Target, a DUF6968 family protein from Streptomyces: MTMIHELGVVVAERELEARGINGERRPVVVKLGKPHPDPLGDGKDWCCPHQILGLGDESVMATFGVDSLQAFLLGVRHLKMELTERAATGAVALTWLGKPHLGRLNIYPEPE

Starting antibody Fv, each chain numbered sequentially: VH: EVTLKESGPALVKPTQTLTLTCTFSGFVFLYPSLAVGWIRQPPGKALEWLANIGVEDIKSYNPSLKNRLTISKDTSKNQVVLTMTNMDPVDTATYYCARIFRLTIRVWGQGTMVTVSS VL: DIQMTQSPSSLSASVGDRVTITCLASEDIDEKVAWYQQKPGKAPKLLIYAAVFHSSGVPSRFSGSGSGTDYTLTISSLQPEDFATYYCQQAYSSTLTFGGGTKVEIK

The two are predicted to dock like this:
Amino acid sequence: MTMIHELGVVVAERELEARGINGERRPVVVKLGKPHPDPLGDGKDWCCPHQILGLGDESVMATFGVDSLQAFLLGVRHLKMELTERAATGAVALTWLGKPHLGRLNIYPEPE
Amino acid sequence: EVTLKESGPALVKPTQTLTLTCTFSGFVFLYPSLAVGWIRQPPGKALEWLANIGVEDIKSYNPSLKNRLTISKDTSKNQVVLTMTNMDPVDTATYYCARIFRLTIRVWGQGTMVTVSS
Amino acid sequence: DIQMTQSPSSLSASVGDRVTITCLASEDIDEKVAWYQQKPGKAPKLLIYAAVFHSSGVPSRFSGSGSGTDYTLTISSLQPEDFATYYCQQAYSSTLTFGGGTKVEIK
């Protein structure tokens, strides 16, 4: 039986705008839920639920870390990677406050 | 939704050239790092990557098969074509078309079985 | 070419067991590894990309880890539907290479 993650208490979110090739505009919302101990683990791993609404699959995703901070930071990184791939698939440009850099969703330098 | 479908002959004689066509939908070749590629799998054996083609007609080939492979695309038809020359019975395999993003295979076609025999 | 050495080549386990599959890259691949599941008679399916991130719809019992040259796929509590062959793939070099596969059989 596959466990489905629940978003839980939202602790961070951001509204982005997707612009299609025809100029249509749609909101895209990213949400990070409160990190919590992984219910399927031995109590040492943390889970950070997160979600993208308005672009692609809207199911809740999760990242895992040895503490709540690591799980959360991986969640932020996961959201950036998914947004980039989903934007490419849908041929949409994503902006935040009119800027194409998505509000610096990664905290660490990453290779492009 | 992204889909990819392979088409081509199910049976090829040794020394002939195999031509496979991948017809895809749900994306276009506009974004850098998008590619369409081919992977094969002989019955009961491991996956083997063959070739990729991406934006600006950038191509890459498996070095051990490079002299036998050609990949091309027709974006107006949403098609990618692979040719493989001088087929041999060891080339019997299921051939998969795939959508690739940043060198990761994100979506696989269902595959087409190609048998090489007299 | 970057060689991916996957182990074990096969294993047998019971429902509920923790299963670990390992891939060793011949050089540092900067966490650019993907894991695929392939059930008999079906095309492979992406499970994990960039070493740790789940593809859409992948159950939480699957996890990826590793850095440098050493990478691991773990199934924390094996289910009957997890009977499959698993492959790692380096996504670092434009000449893609796969591990040899790990066949997981349910007792």
């Amino acid at each position: 039986m596959t466990m489905i993650h629940e978003l839980g208490v939202v602790v961070a979110e951001r509204e982005l705008e997707a612009r299609g090739i025809n100029g249509e505009r749609r909101p895209v919302v990213v949400k990070l839920g409160k990190p919590h101990p992984d219910p399927l683990g031995d109590g040492k791993d943390w889970c950070c639920p997160h979600q993208i609404l308005g672009l692609g699959d809207e199911s809740v995703m999760a990242t895992f870390g040895v503490d709540s901070l690591q799980a959360f930071l991986l969640g932020v990184r996961h959201l950036k990677m998914e947004l980039t791939e989903r934007a490419a698939t849908g041929a949409v440009a994503l902006t935040w406050l009119g800027k194409p850099h998505l509000g610096r969703l990664n905290i660490y330098p990453e290779p492009e | 939704e992204v889909t990819l479908k392979e088409s081509g002959p199910a049976l090829v004689k040794p020394t002939q050239t195999l031509t496979l066509t991948c017809t895809f939908s749900g994306f276009v070749f506009l974004y850098p790092s998008l590619a369409v590629g081919w992977i094969r799998q002989p019955p009961g054996k491991a996956l083997e990557w063959l070739a990729n083609i991406g934006v600006e007609d950038i191509k890459s080939y498996n070095p051990s098969l490079k002299n036998r492979l050609t990949i091309s695309k027709d974006t107006s038809k949403n098609q990618v074509v692979l040719t493989m020359t001088n087929m041999d019975p060891v080339d019997t395999a299921t051939y998969y078309c795939a959508r690739i993003f940043r060198l990761t295979i994100r979506v696989w076609g269902q595959g087409t079985m190609v048998t090489v025999s007299s | 070419d970057i060689q991916m050495t996957q182990s074990p080549s096969s294993l047998s386990a019971s429902v509920g067991d923790r299963v670990t599959i390992t891939c060793l890259a011949s050089e540092d691949i900067d966490e650019k590894v993907a894991w695929y599941q392939q059930k008999p008679g079906k095309a492979p399916k992406l499970l994990i990309y960039a070493a740790v991130f789940h593809s859409s719809g992948v159950p939480s019992r699957f996890s990826g880890s590793g850095s440098g040259t050493d990478y691991t796929l773990t199934i924390s509590s094996l289910q009957p539907e997890d009977f499959a062959t698993y492959y790692c793939q380096q996504a670092y070099s434009s000449t893609l290479t796969f591990g040899g596969g790990t066949k997981v059989e349910i007792k």

All structures and binding effects here are computed, not measured, and may be mistaken.

## Heavy G26N

Problem: Heavy G26 in CDR-H1 only grazes target T89. What does asparagine do here?

Solution: The predicted effect is neutral, and the parent, the best design so far, stays. The new side chain makes the same marginal contact.

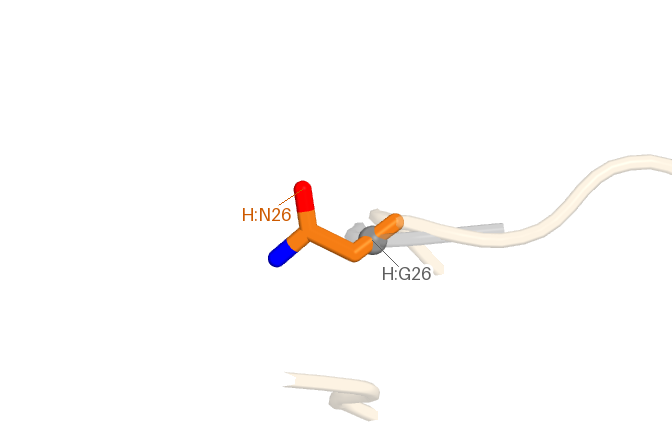
Heavy G26N, with no target residue near enough to draw; close-ups show old side chains gray, new ones orange and target residues blue. Here and below, any dashes link polar atoms that lie close in one sampled model; the discussion ignores those that don't recur across predictions.

## Light F53P

Problem: Light F53 in CDR-L2 lies against target T63, L74, R77, H78 and M81. How does proline compare?

Solution: It ranks worse and is dropped. The proline cannot be placed reliably, but it probably covers less of this largely helical patch.

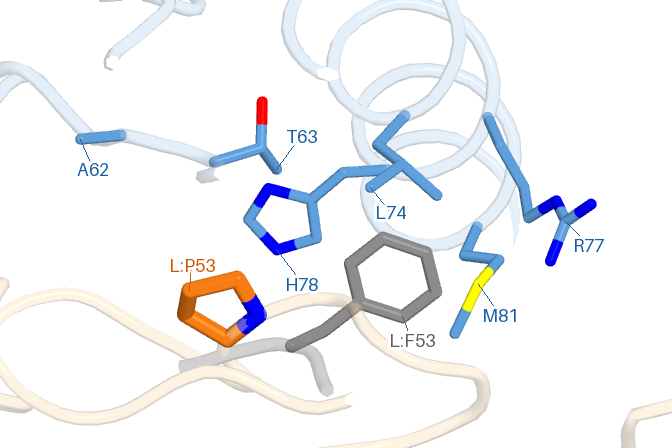
Light F53P with target A62, T63, L74, R77, H78 and M81.

## Heavy R102G

Problem: Heavy R102 in CDR-H3 brushes target T84 and E112. What happens with glycine?

Solution: The change is computed to be favorable, and this design becomes the parent. Glycine makes no lasting target contact, so the gain may come from shedding bulk or freeing the loop.

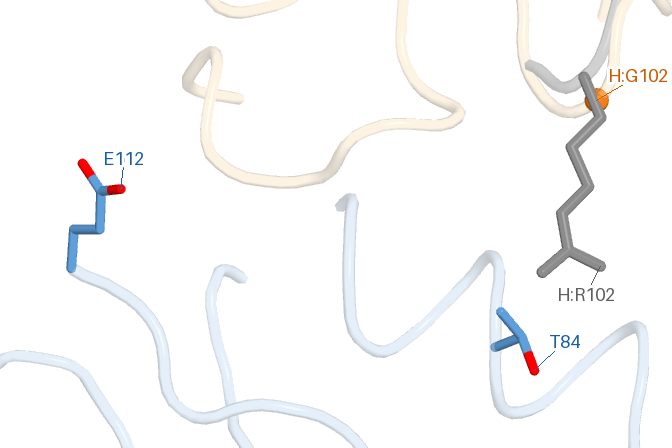
Heavy R102G with target T84 and E112.

## Light F53R

Problem: Can arginine take the place of light F53 against target T63, L74, R77, H78 and M81?

Solution: It is predicted to destabilize the complex greatly, so phenylalanine stays. Its placement is uncertain, but a positive charge likely suits neither nonpolar target L74 nor positive R77.

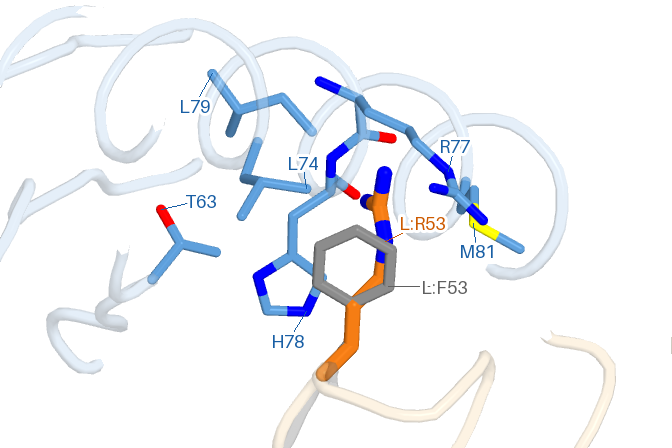
Light F53R laid onto the parent's pose, with target T63, L74, R77, H78, L79 and M81.

## Light F53S

Problem: How does small, polar serine fare where light F53 meets that same target patch?

Solution: The design ranks far worse and is set aside. No dependable geometry emerges; serine is presumably too short to span the surface under the ring.

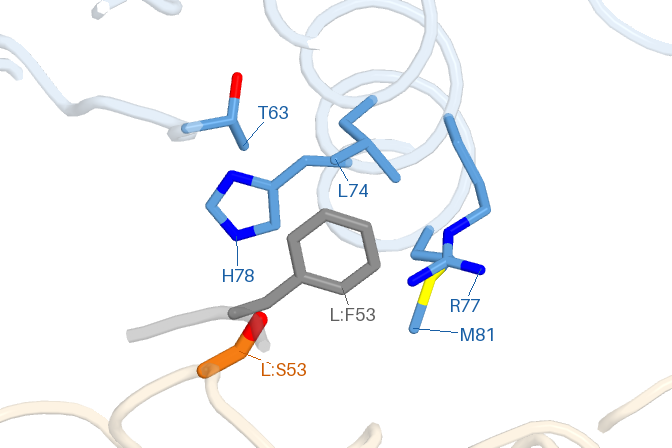
Light F53S with target T63, L74, R77, H78 and M81.

## Light E31I

Problem: In this parent, light E31 in CDR-L1 forms a salt bridge with target R77. What does isoleucine do?

Solution: The predicted effect is negative, and glutamate remains. Isoleucine only skims target R77, and a nonpolar side chain is probably a poor neighbor for that charge.

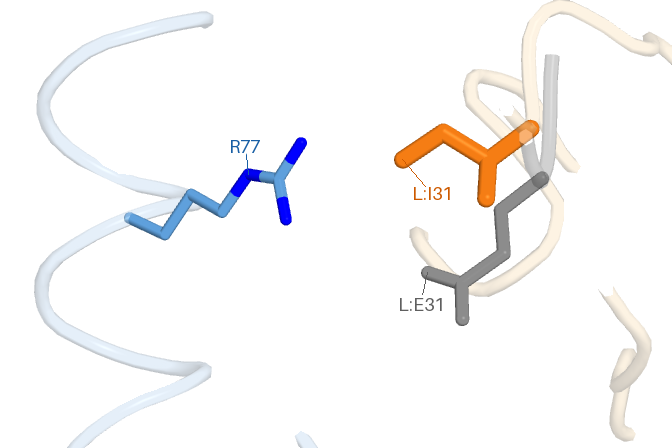
Light E31I with target R77.

## Heavy Y31V

Problem: Heavy Y31 in CDR-H1 rests on target A87 and A88 and hydrogen-bonds to the backbone of V92. What if it becomes valine?

Solution: The change is computed to be unfavorable and is not kept. Valine touches only target A88, and its short, branched shape may fit this surface less well than a flat ring.

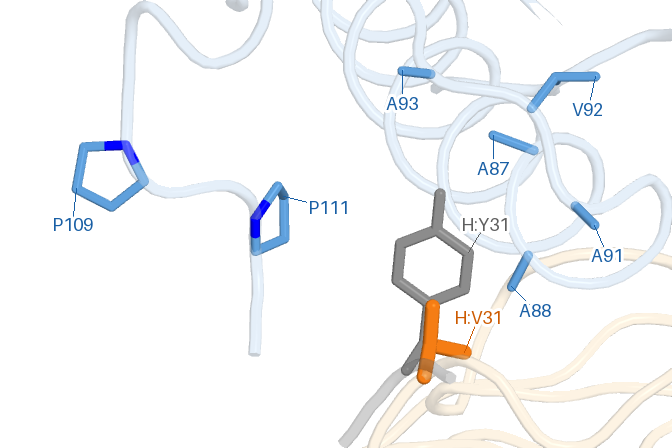
Heavy Y31V with target residues including A87, A88 and V92.

## Heavy Y31H

Problem: What if histidine instead replaces heavy Y31 beside target A87, A88 and V92?

Solution: This design ranks better and becomes the parent. Like valine, histidine retains only target A88, so contacts do not explain the difference. A compact, polar ring may fit best, and the hydrogen bond appears dispensable.

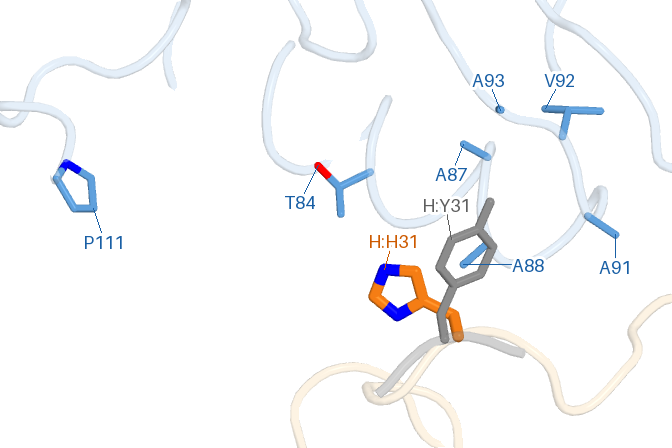
Heavy Y31H with target residues including T84, A87, A88 and V92.

## Heavy S33D

Problem: Heavy S33 in CDR-H1 has no regular target partner. Does aspartate make a difference?

Solution: The ranking is essentially unchanged, and serine stays. Aspartate finds no partner either, while neighboring heavy L34 loses its contact with target A88 at no evident cost.

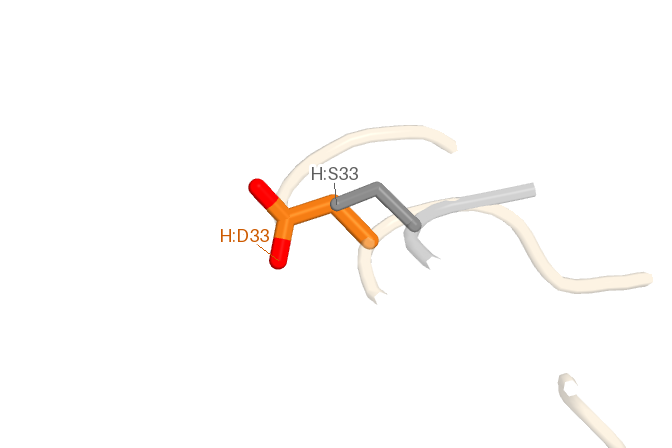
Heavy S33D, with no target residue close enough to show.

## Heavy F27Y

Problem: Heavy F27 in CDR-H1 leans on target T89. What follows from adding tyrosine's hydroxyl?

Solution: The change is computed to be neutral and is not carried forward. Tyrosine meets target I21 and A91 instead, heavy R99 gains packing against target T89, and heavy F101 loses target A88. These shifts may cancel out.

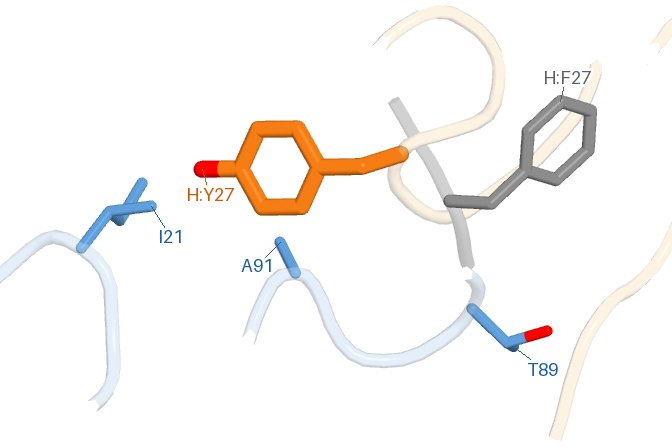
Heavy F27Y with target I21, T89 and A91.

## Light S56Y

Problem: Light S56 in CDR-L2 hydrogen-bonds to D57 in a target loop. How does tyrosine compare?

Solution: It is predicted to destabilize the complex, so serine remains. Tyrosine lies against target D57 without the hydrogen bond, probably because its hydroxyl sits too far out to serve the carboxylate.

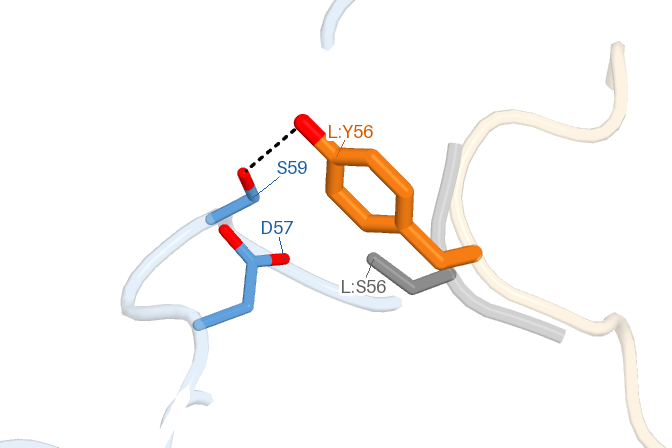
Light S56Y with target D57 and S59.

## Heavy I100S

Problem: Heavy I100 in CDR-H3 makes no consistent target contact. What does serine do here?

Solution: The predicted effect is positive, making this design the parent. Serine does not engage the target either, so any benefit is likely indirect, perhaps in how the loop presents heavy R99 and F101.

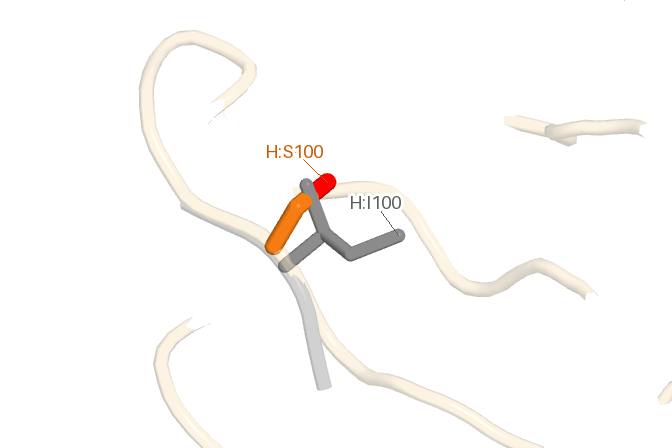
Heavy I100S, with no target residue within drawing range.

## Heavy V28P

Problem: Heavy V28 in CDR-H1 lightly touches target I21 and A91. What happens with proline?

Solution: The design ranks about level with the parent, which stays. Proline settles against target A91, but that contact seems to add little.

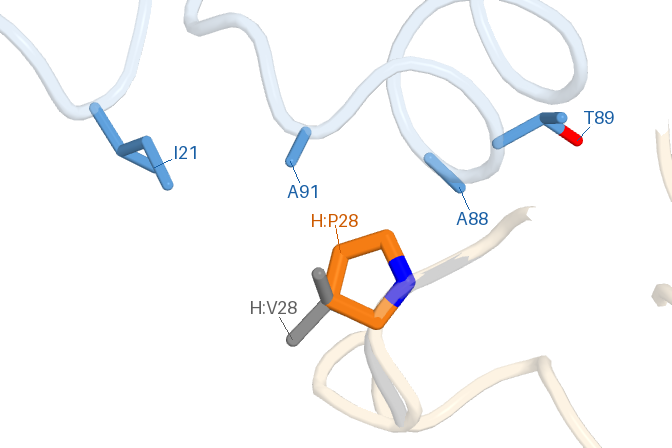
Heavy V28P with target I21, A88, T89 and A91.

## Light E31Q

Problem: In the current parent, light E31 only brushes target R77. How does uncharged glutamine fare?

Solution: No clear effect is predicted, and glutamate is retained. Glutamine keeps the faint contact. Polarity may be enough here, although isoleucine was judged against a different parent that had the salt bridge.

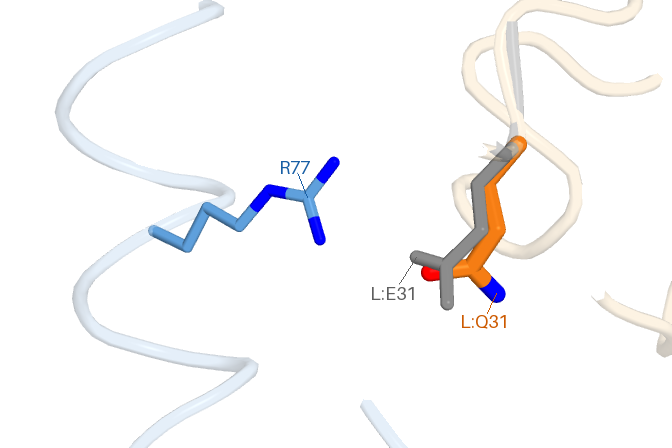
Light E31Q with target R77.

## Heavy F101E

Problem: Heavy F101 in CDR-H3 covers T84, E85 and A88 on a target helix. What if it becomes glutamate?

Solution: The change is computed to be strongly unfavorable and is discarded. Glutamate contacts only target E85, bringing two negative charges together. Repulsion and lost ring packing probably both contribute.

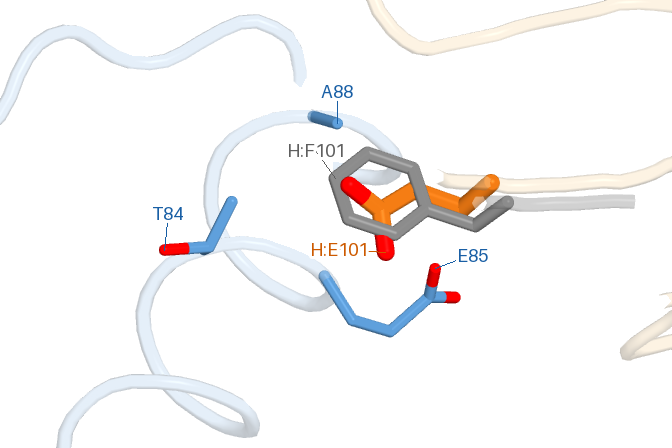
Heavy F101E with target T84, E85 and A88.

## Heavy V28S

Problem: Heavy V28 sits at the fringe of target I21 and A91. How does serine compare?

Solution: The predicted effect is negligible, so valine stays. Serine has no persistent target contact, which suggests, as proline does, that little depends on this side chain.

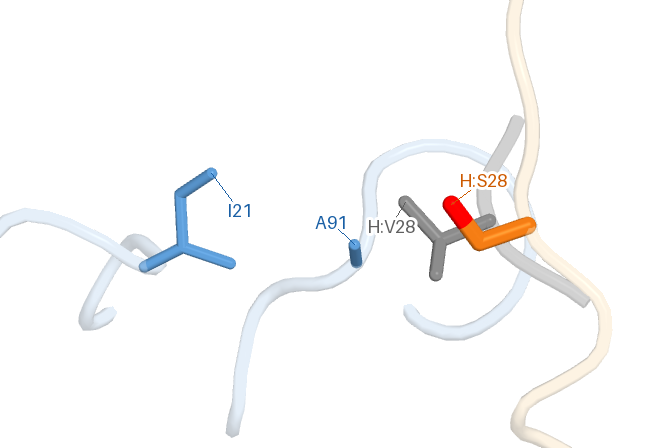
Heavy V28S with target I21 and A91.

## Light F53Y

Problem: Light F53 still sits among target T63, L74, R77, H78 and M81. What does tyrosine do there?

Solution: It ranks worse, and the parent stands. The ring loses target R77 and light A50 loses target M81, although light P59 gains target T2. The hydroxyl may disturb a close fit.

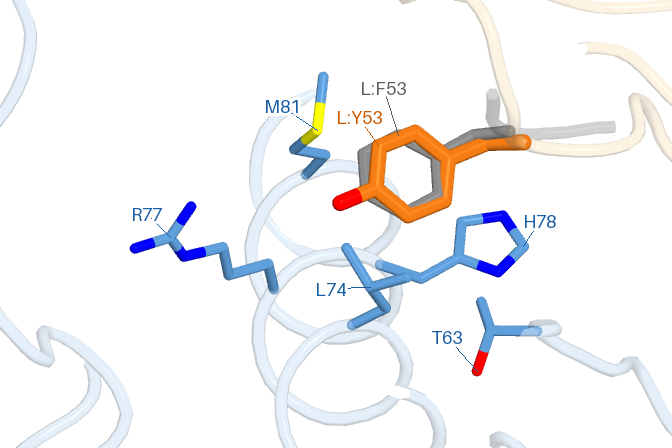
Light F53Y with target T63, L74, R77, H78 and M81.

## Heavy V55Y

Problem: Heavy V55 in CDR-H2 has no stable target contact. Does the larger tyrosine alter that?

Solution: The design ranks about the same and is not adopted. Tyrosine also finds no partner, suggesting that this position lies outside the interface.

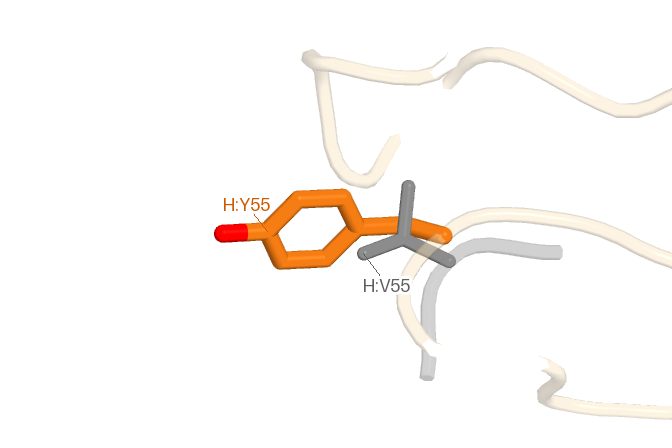
Heavy V55Y, with no target residue near enough to appear.

## What the predictions favor

The best design overall carries heavy Y31H, I100S and R102G. It ranks far better than the start, and its interface is predicted with moderate confidence.

Final design: VH: EVTLKESGPALVKPTQTLTLTCTFSGFVFLHPSLAVGWIRQPPGKALEWLANIGVEDIKSYNPSLKNRLTISKDTSKNQVVLTMTNMDPVDTATYYCARSFGLTIRVWGQGTMVTVSS VL: DIQMTQSPSSLSASVGDRVTITCLASEDIDEKVAWYQQKPGKAPKLLIYAAVFHSSGVPSRFSGSGSGTDYTLTISSLQPEDFATYYCQQAYSSTLTFGGGTKVEIK

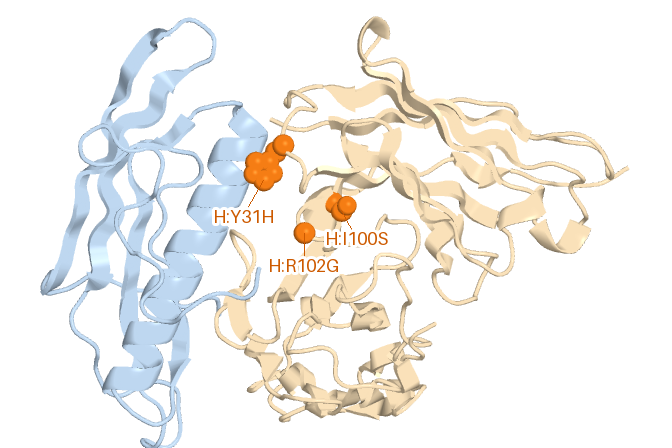
The whole final complex, with the target pale blue, the binder pale orange and side chains that differ from the start as orange spheres.

The predictions favor phenylalanine at two places along the target's helical surface: light F53 against target L74, R77, H78, M81 and the strand residue T63, and heavy F101 against target T84, E85 and A88. At heavy position 31, over target A88, histidine ranks above tyrosine and valine below it. Light position 56 appears to need a small hydrogen-bond donor for target D57.

In the model, heavy R99 forms a salt bridge with target E85 and a hydrogen bond with T89, while heavy R106 pairs with target E82. Framework residue light Y49 hydrogen-bonds to target H78 and E82 and joins light A50 against target M81. Light H54 meets target F64, and heavy F27 meets target T89. Of these, only heavy F27 is varied, so the value of the others is inferred from their contacts.

The predictions also favor small residues at heavy 100 and 102, flanking heavy F101, although neither adds a target contact. The changes tried at heavy 26, 27, 28, 33 and 55 matter little. The predictions argue against replacing light F53, even with tyrosine, against an acid at heavy 101, against a bulky ring at light 56, and against a nonpolar side chain at light 31 beside target R77.